Reading a nanobody interface with Veg protein

The starting design is a nanobody of 112 residues, modelled with part of its framework and its CDR2 and CDR3 loops against the target, Veg protein. Every structure and every verdict on binding here comes from computation, and none has been checked by experiment. Residues are numbered sequentially along each chain, with no antibody numbering scheme.

Target sequence: MPNSIVEIKKKLDERIGEHVLVKAQAGRKRITTHHGILSKTYPAVFVIHLNDEQGTLDRVSYSYTDLLTRNISIAFDEAE

Starting nanobody: EVQLVESGGGLVQAGGSLRLSCVASGISSLSYSMAWYRQPPGNERDWVATITRGGLYYADSVKGRFTVSRDNAKNTLYLQMNSLEPEDTATYYCWDIRRRIWGQGTLVTVSS

The predicted pose of the binder on its target:
């Protein structure tokens, strides 16, 4: 399990272009689940192209801290 | 040794179509997850499309115009590009996500 921003970034760098399932807090006791593509990584943030039922993608940047704090979680189609 | 080689690029007028191929050698089958990226002149490499076991995914800028597909018997990934625009001018790369292998790229130039 990655325990640092550096380790998280390394794992994401290796999986650019992959489909991800993104779970995010949407308020008190609400968790939303969206499909997305990990399209790019930057030193402080990474970019997910979220897909919705209308087929419109939103480009969203998250910090690696959002993963550490579990403000979001991501899962890839293949575990490793 | 595994190699990815893109082909099918060239000069095309706006509104035209091209079909890019990415042939993999040195393996018996393509990875389930493959992607296309492109790098416009003087810019960063941008995501275009991903094909997975579970679906097909496209950047907003190409959705409805580009179609990714694969032929596993030929170890080939395709990108069908229709209704091309000058903004599509770039070097196109295929990306084997699991093996972390990029192809060498094929240049697409779209003129007005």
């Amino acid at each position: 399990m990655p325990n640092s921003i550096v380790e998280i970034k390394k794992k994401l760098d290796e999986r650019i272009g992959e489909h991800v399932l993104v779970k995010a807090q949407a308020g008190r006791k609400r968790i939303t689940t969206h499909h997305g593509i990990l399209s790019k990584t930057y030193p402080a943030v990474f970019v997910i192209h979220l897909n919705d039922e209308q087929g419109t993608l939103d480009r969203v940047s998250y910090s690696y801290t959002d993963l550490l704090t579990r403000n979001i979680s991501i899962a890839f189609d293949e575990a490793e | 040794e595994v190699q990815l080689v893109e082909s099918g690029g060239g000069l095309v007028q706006a509104g035209g179509s091209l079909r890019l191929s990415c042939v993999a050698s040195g393996i018996s089958s393509l990875s389930y997850s493959m992607a296309w990226y492109r790098q416009p002149p003087g810019n960063e490499r941008d995501w275009v499309a991903t094909i997975t076991r579970g679906g097909l995914y496209y950047a907003d800028s190409v959705k409805g115009r580009f179609t990714v597909s694969r032929d596993n018997a030929k170890n080939t990934l395709y990108l069908q590009m229709n209704s091309l625009e000058p903004e599509d001018t770039a070097t196109y790369y295929c990306w084997d996500i699991r093996r972390r292998i990029w192809g060498q790229g094929t240049l697409v130039t779209v003129s007005s």

The binder's Tyr37, Thr50 and Trp95 hydrogen-bond to the target's backbone at Ile16, Gly17 and Ser39. Its Trp47 and Tyr57 flank target Ile37, while its Glu44 and Asp46 form salt bridges with target Lys40. Each round edits the best design so far, called the template, and is compared with it.

What does Thr50Tyr + Tyr57Ile + Arg98Val do across CDR2 and CDR3? It is predicted to be harmful. In the template, Thr50 bonds to the backbone of target Gly17, Tyr57 rests against target His19 and Ile37, and Arg98 has no lasting partner. The variant cannot be placed reliably, and no single edit can be blamed.

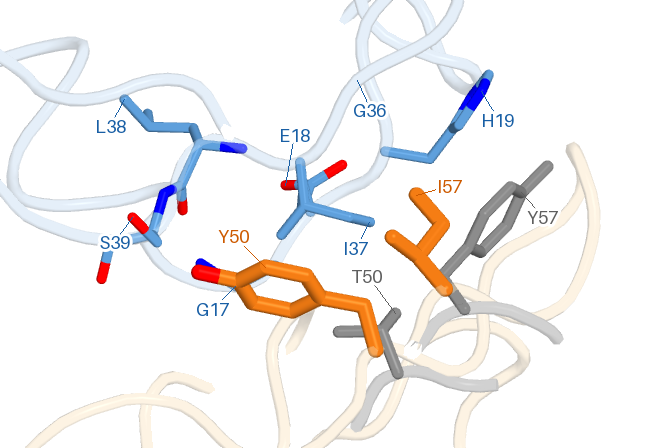
Thr50Tyr and Tyr57Ile overlaid on the earlier pose near target Gly17, His19 and Ile37, with old side chains gray, new ones orange and target residues blue. Only one of the repeated predictions is pictured each time, with dashes for its possible hydrogen bonds; only those that persist from model to model count as bonds in the text.

How does Ala35Met + Tyr57Arg + Ile97Val fare, with an edit in each CDR? It underperforms in silico, and its position on the target is uncertain. Ala35 had no regular contact, while Ile97 lay along target Arg15, Gly17 and Glu18. Losing the Tyr57 ring again may matter, but the other edits cloud that reading.

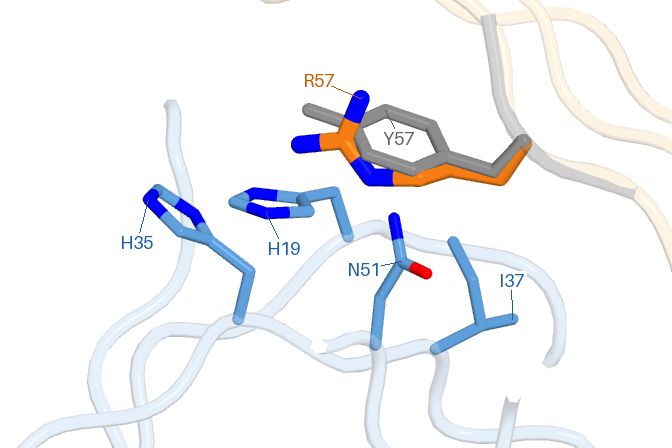
Tyr57Arg overlaid on the earlier pose near target His19, Ile37 and Asn51.

What about Thr52Arg + Tyr58Phe, both in CDR2? Computed binding goes down, and no dependable pose emerges. Thr52 only grazed target His19 and Tyr58 had no stable contact, so the old contacts explain little.

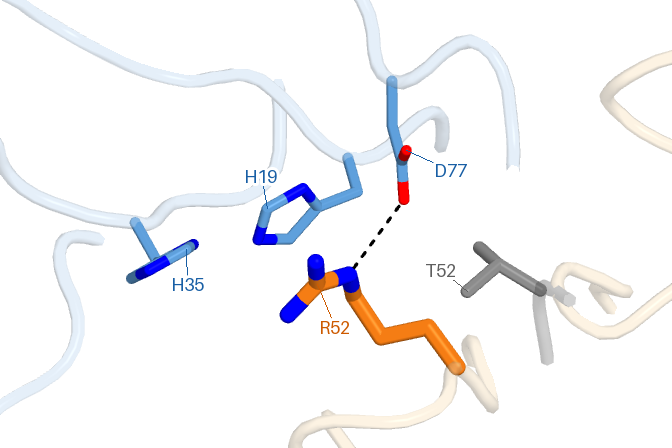
Thr52Arg near target His19, His35 and Asp77.

What happens with Tyr57Thr alone? It is predicted to impair binding, leaving the placement unresolved. Threonine keeps a hydroxyl but is short, so it probably cannot cover target His19 and Ile37 as the ring does.

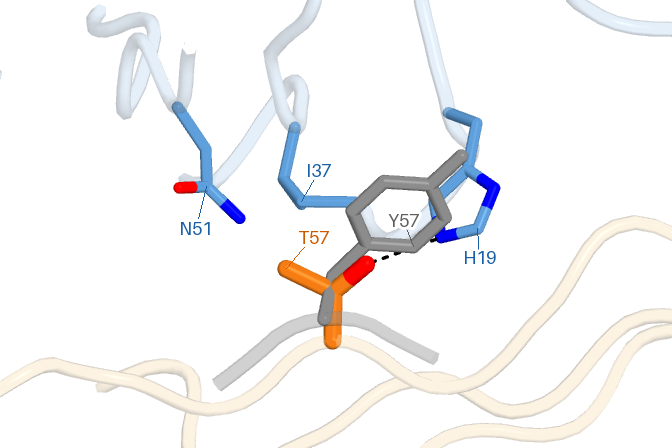
Tyr57Thr near target His19, Ile37 and Asn51.

And Tyr57His + Trp95Leu? This pair underperforms in silico, with no trustworthy pose. Histidine offers a smaller, more polar ring at 57, and leucine lacks the NH with which tryptophan can bond to the backbone of target Ile16. Either change could be responsible.

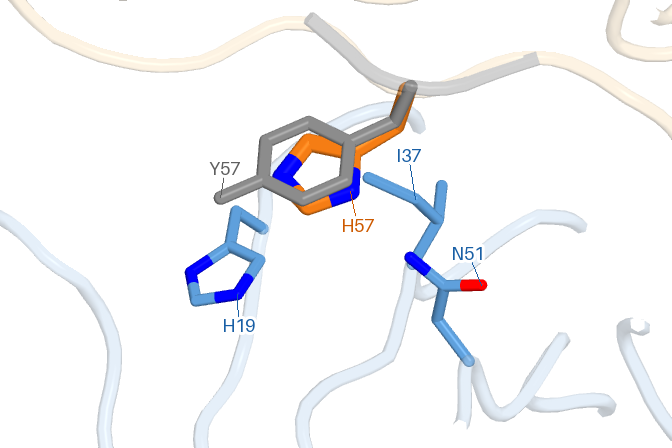
Tyr57His overlaid on the earlier pose near target His19, Ile37 and Asn51.

What follows from Arg98Leu, which removes a charge from CDR3? Computed binding goes down and the docking becomes uncertain. Arg98 has no consistent target partner in this template, so the contacts do not account for the loss.

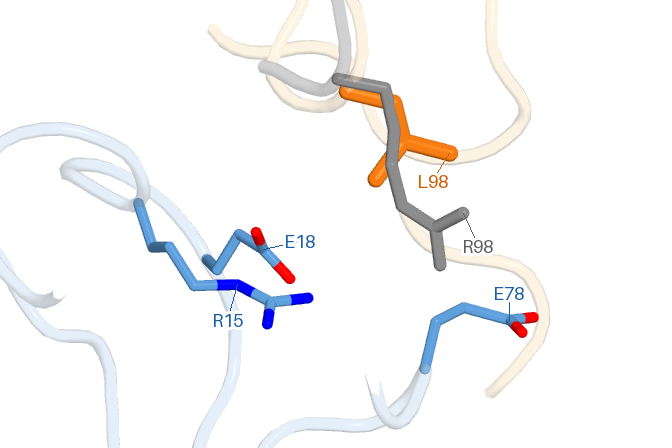
Arg98Leu overlaid on the earlier pose near target Arg15, Glu18 and Glu78.

How does the neighbouring edit Ile97Ser turn out? It is predicted to be helpful and becomes the template. Serine gives up isoleucine's contact with target Gly17, stays against Arg15 and Glu18, and adds a hydrogen bond to Glu18. The binder's Trp95 and Trp102 also settle against target Ile16. A small hydroxyl appears to suit this charged patch better than hydrocarbon does.

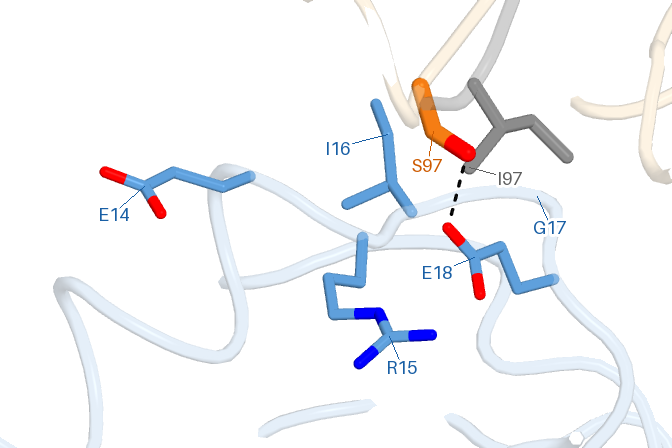
Ile97Ser near target Arg15, Gly17 and Glu18.

What does Arg98Leu do on this new template? It is predicted to be very harmful. Arg98 now forms a salt bridge with target Glu80, which leucine cannot make, and that may be why the variant finds no settled position.

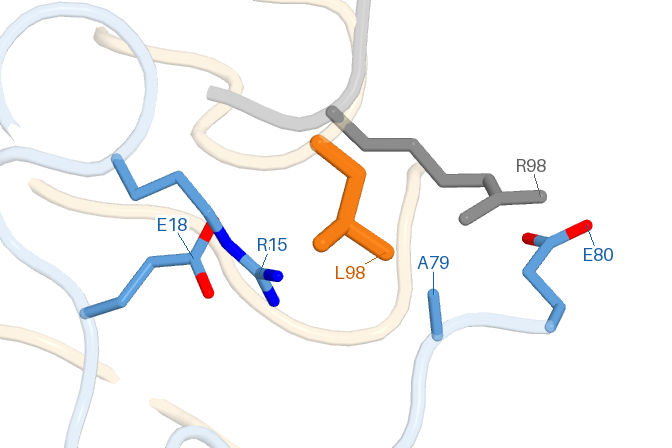
Arg98Leu overlaid on the earlier pose near target Arg15, Glu18 and Glu80.

What comes of Thr52Tyr in CDR2? It is predicted to be harmless, with no clear gain, so the template stays. Threonine brushed target His19 and Asp77, whereas tyrosine leans on His19 and the pose shifts. The binder's Asp60 gains a salt bridge with target Arg59, and its Tyr37 swaps backbone bonds to target Gly17 and Ser39 for one to Ile16. Gains and losses seem to cancel.

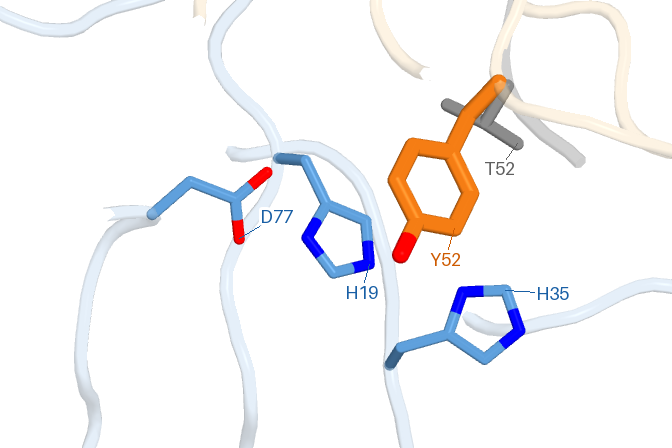
Thr52Tyr near target His19 and Asp77, with the old binder laid onto the new pose.

How about Thr50Lys? Computed binding drops steeply, and the variant has no convincing pose. Threonine bonds to the backbone of target Gly17 while touching Ile37, a close fit that probably leaves no room for a long, charged chain.

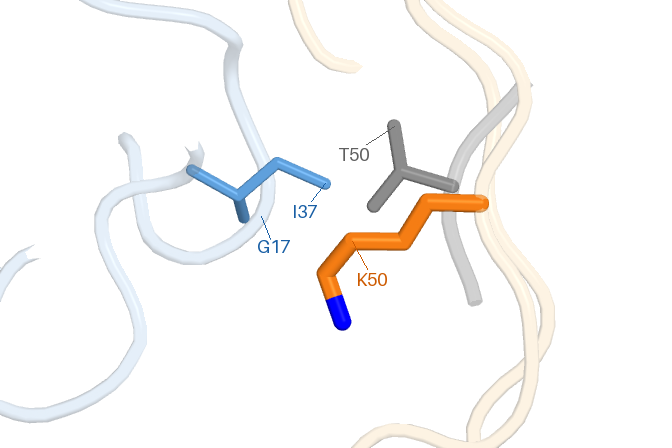
Thr50Lys near target Gly17 and Ile37.

Where does Tyr57Asp lead? It underperforms badly in silico and cannot be docked with any certainty. The tyrosine spans target His19, Ile37 and Asn51. A short carboxylate would leave much of that surface bare and put a charge beside the nonpolar Ile37.

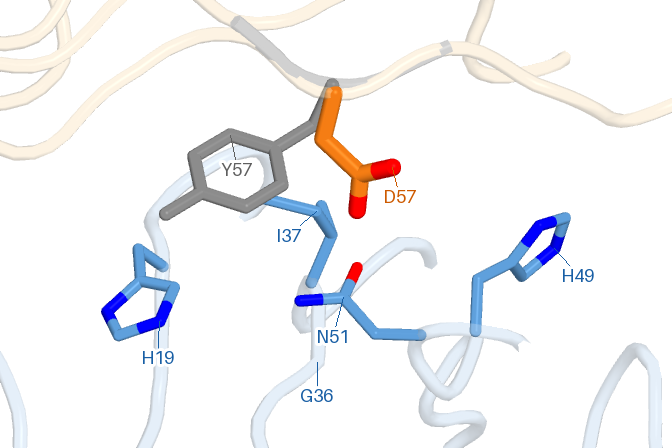
Tyr57Asp overlaid on the earlier pose near target His19, Ile37 and Asn51.

What does the branched side chain of Arg98Ile bring? It is predicted to impair binding severely, again without a reliable placement. Like leucine, isoleucine forfeits the salt bridge to target Glu80, which this template seems to depend on.

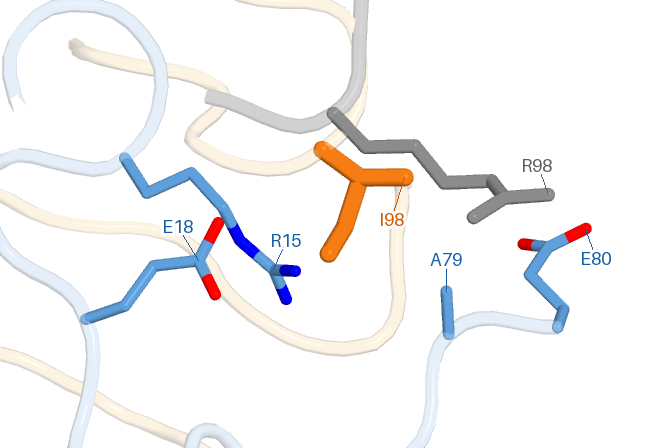
Arg98Ile overlaid on the earlier pose near target Arg15, Glu18 and Glu80.

What is the effect of Leu30Ile + Tyr58Phe, in CDR1 and CDR2? The pair outperforms the template in silico and replaces it. Neither position holds a lasting target contact before or after, so the interface offers no explanation.

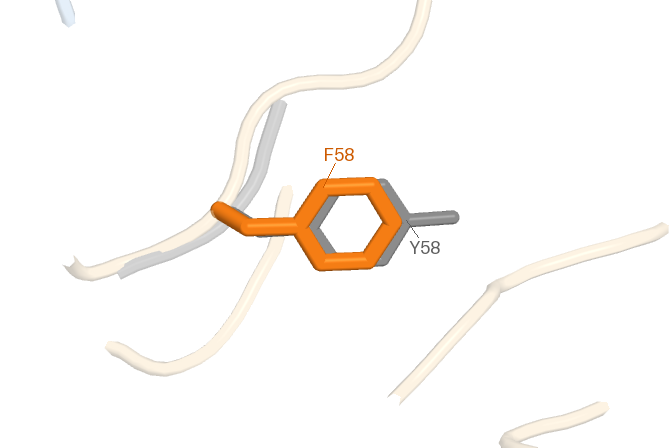
Tyr58Phe, with no target residue close enough to be drawn.

What happens when Thr52Tyr + Trp95Arg + Arg98Leu arrive together? Computed binding goes up, and all three are carried forward. The pose shifts, and Tyr52 meets target His19 and Asp77, hydrogen-bonding to the latter, as does the binder's Tyr32. Position 95 leaves target Ile16 to form a salt bridge with Glu18. Arg98 had been pairing with that same Glu18, uncomfortably near target Arg15, and its leucine replacement lies along target Asp77, Glu78 and Ala79.

Why might a leucine that hurt on its own fit here? Plausibly Arg95 takes over the pairing with the acidic target surface, freeing position 98 to make nonpolar contact. The gain still belongs to the combination, since no variant separates the edits on this template.

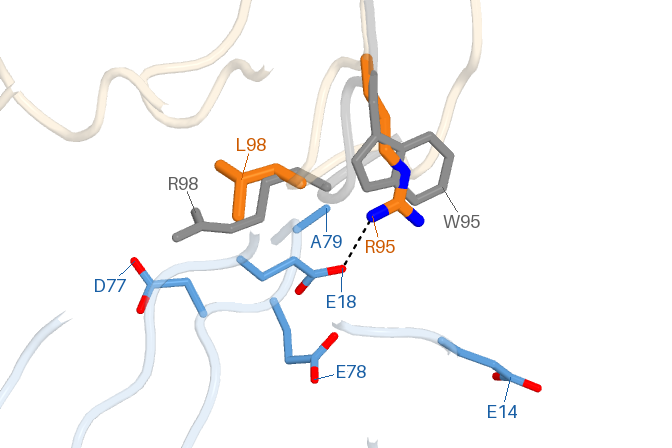
Arg98Leu and Trp95Arg near target Glu18, Asp77, Glu78 and Ala79, with the old binder laid onto the new pose.

What does Phe58Tyr, restoring the original residue, change? Computed binding holds about level, and phenylalanine stays. Either ring only skims target His49, so the hydroxyl seems unimportant. This hints that Leu30Ile drove the earlier paired gain, though the template has changed since.

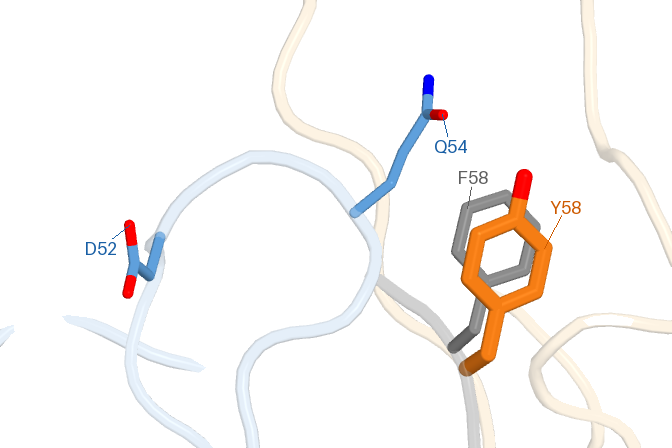
Phe58Tyr near target Asp52 and Gln54.

And Ala35Ser in CDR1? It is predicted to improve binding and joins the template. Alanine was just within reach of target Gly17, and the added hydroxyl hydrogen-bonds to that backbone with little extra bulk. The binder's Arg95 and Arg100 also close in on target Glu18, and Arg100 gains a bond to the backbone of target Asp77.

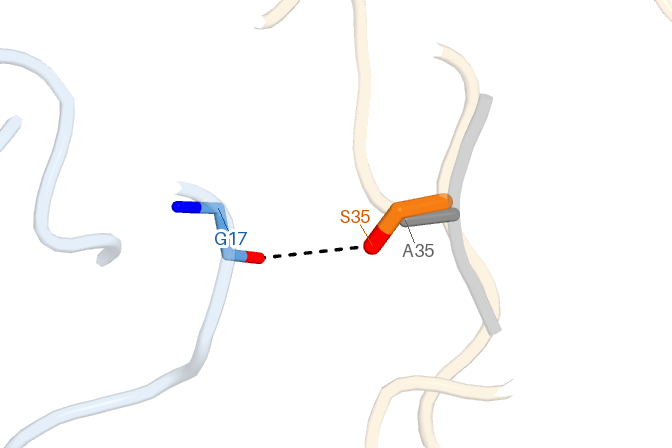
Ala35Ser beside target Gly17.

How does Tyr52Asp + Leu98Glu + Arg100Met fare? Computed binding falls sharply, and no credible pose remains. The edits remove the Tyr52 bond to target Asp77, the Leu98 contact with that loop, and the Arg100 salt bridges to target Glu18 and Glu78. Adding acids opposite an acidic patch probably brings repulsion too, although each edit's share is unknown.

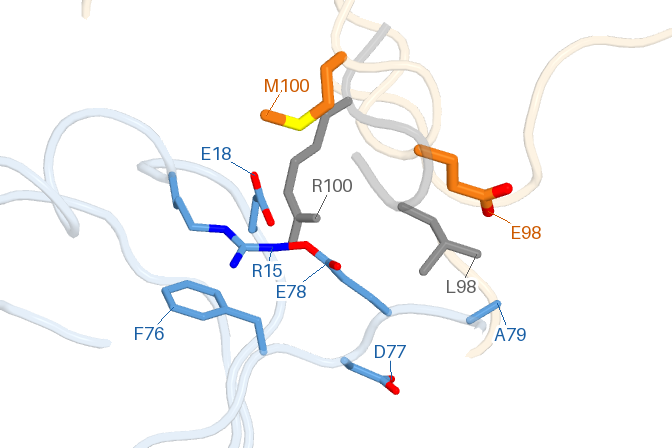
Arg100Met and Leu98Glu near target Glu18, Asp77, Glu78 and Ala79.

What about Arg100Tyr by itself? It is predicted to be harmful. Tyrosine hydrogen-bonds to target Arg15 and Glu78 and avoids arginine's like-charge approach to Arg15. However, the salt bridges to target Glu18 and Glu78 go, and the binder's Leu98 slips off Glu78 and Ala79. The positive charge seems worth its awkward neighbour.

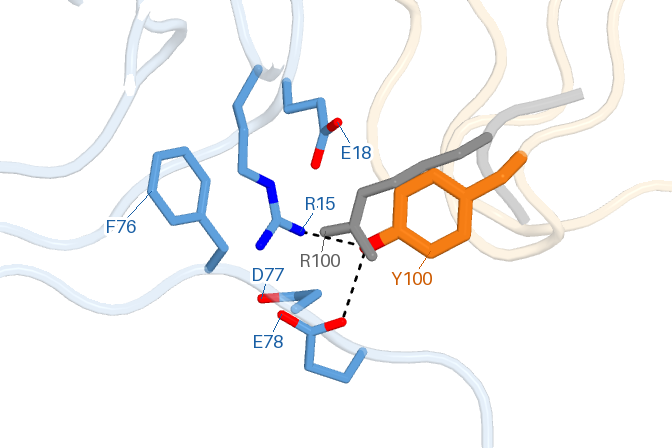
Arg100Tyr near target Arg15, Glu18 and Glu78.

What does Thr50Trp do in CDR2? It underperforms by a wide margin in silico, with its placement in doubt. The indole is probably too large for threonine's niche against target Gly17 and Ile37, in keeping with the other large side chains tried there.

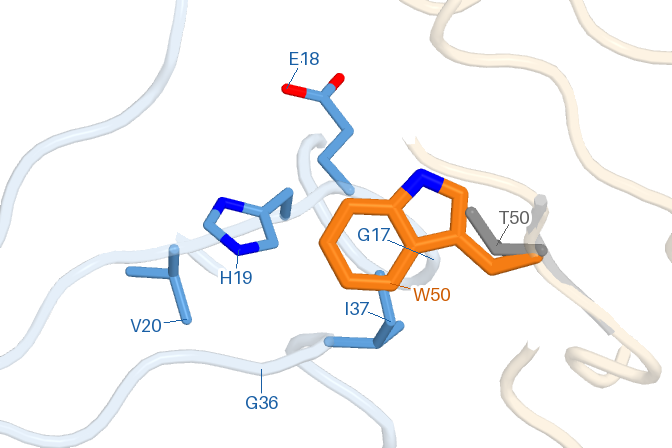
Thr50Trp overlaid on the earlier pose near target Gly17, His19 and Ile37.

The best design overall is the template that emerged from the Ala35Ser round, carrying Leu30Ile + Ala35Ser + Thr52Tyr + Tyr58Phe + Trp95Arg + Ile97Ser + Arg98Leu. It far outperforms the start in silico, and its interface is predicted with confidence.

Final nanobody: EVQLVESGGGLVQAGGSLRLSCVASGISSISYSMSWYRQPPGNERDWVATIYRGGLYFADSVKGRFTVSRDNAKNTLYLQMNSLEPEDTATYYCRDSLRRIWGQGTLVTVSS

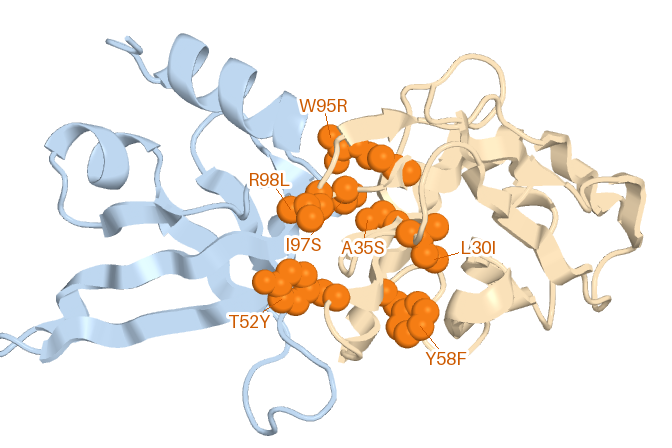
The whole final complex, with the target pale blue, the binder pale orange and side chains that differ from the start as orange spheres.

What, then, does this target want? The predictions favor hydroxyls that reach its backbone at Ile16 and Gly17, supplied by the binder's Ser35, Tyr37 and Thr50, with positions 35 and 50 kept small. They favor aromatic cover around target Ile37 from Trp47 and Tyr57, and tyrosines at binder positions 32 and 52 to bond with target Asp77.

In CDR3, they favor arginines at 95 and 100 facing target Glu18, with Arg100 also reaching Glu78. Serine at 97 helped when introduced, though it is not among the final contacts. Leucine at 98 suits the target's loop from Asp77 to Ala79, but was favored only alongside Tyr52 and Arg95. In the framework, Asp60 pairs with target Arg59, and Lys63 with target Asp52 and Asp58.

The predictions argue against bulk at binder position 50, replacing Tyr57, removing a CDR3 arginine without compensation and, more tentatively, placing acids opposite the target's Asp77 and Glu78.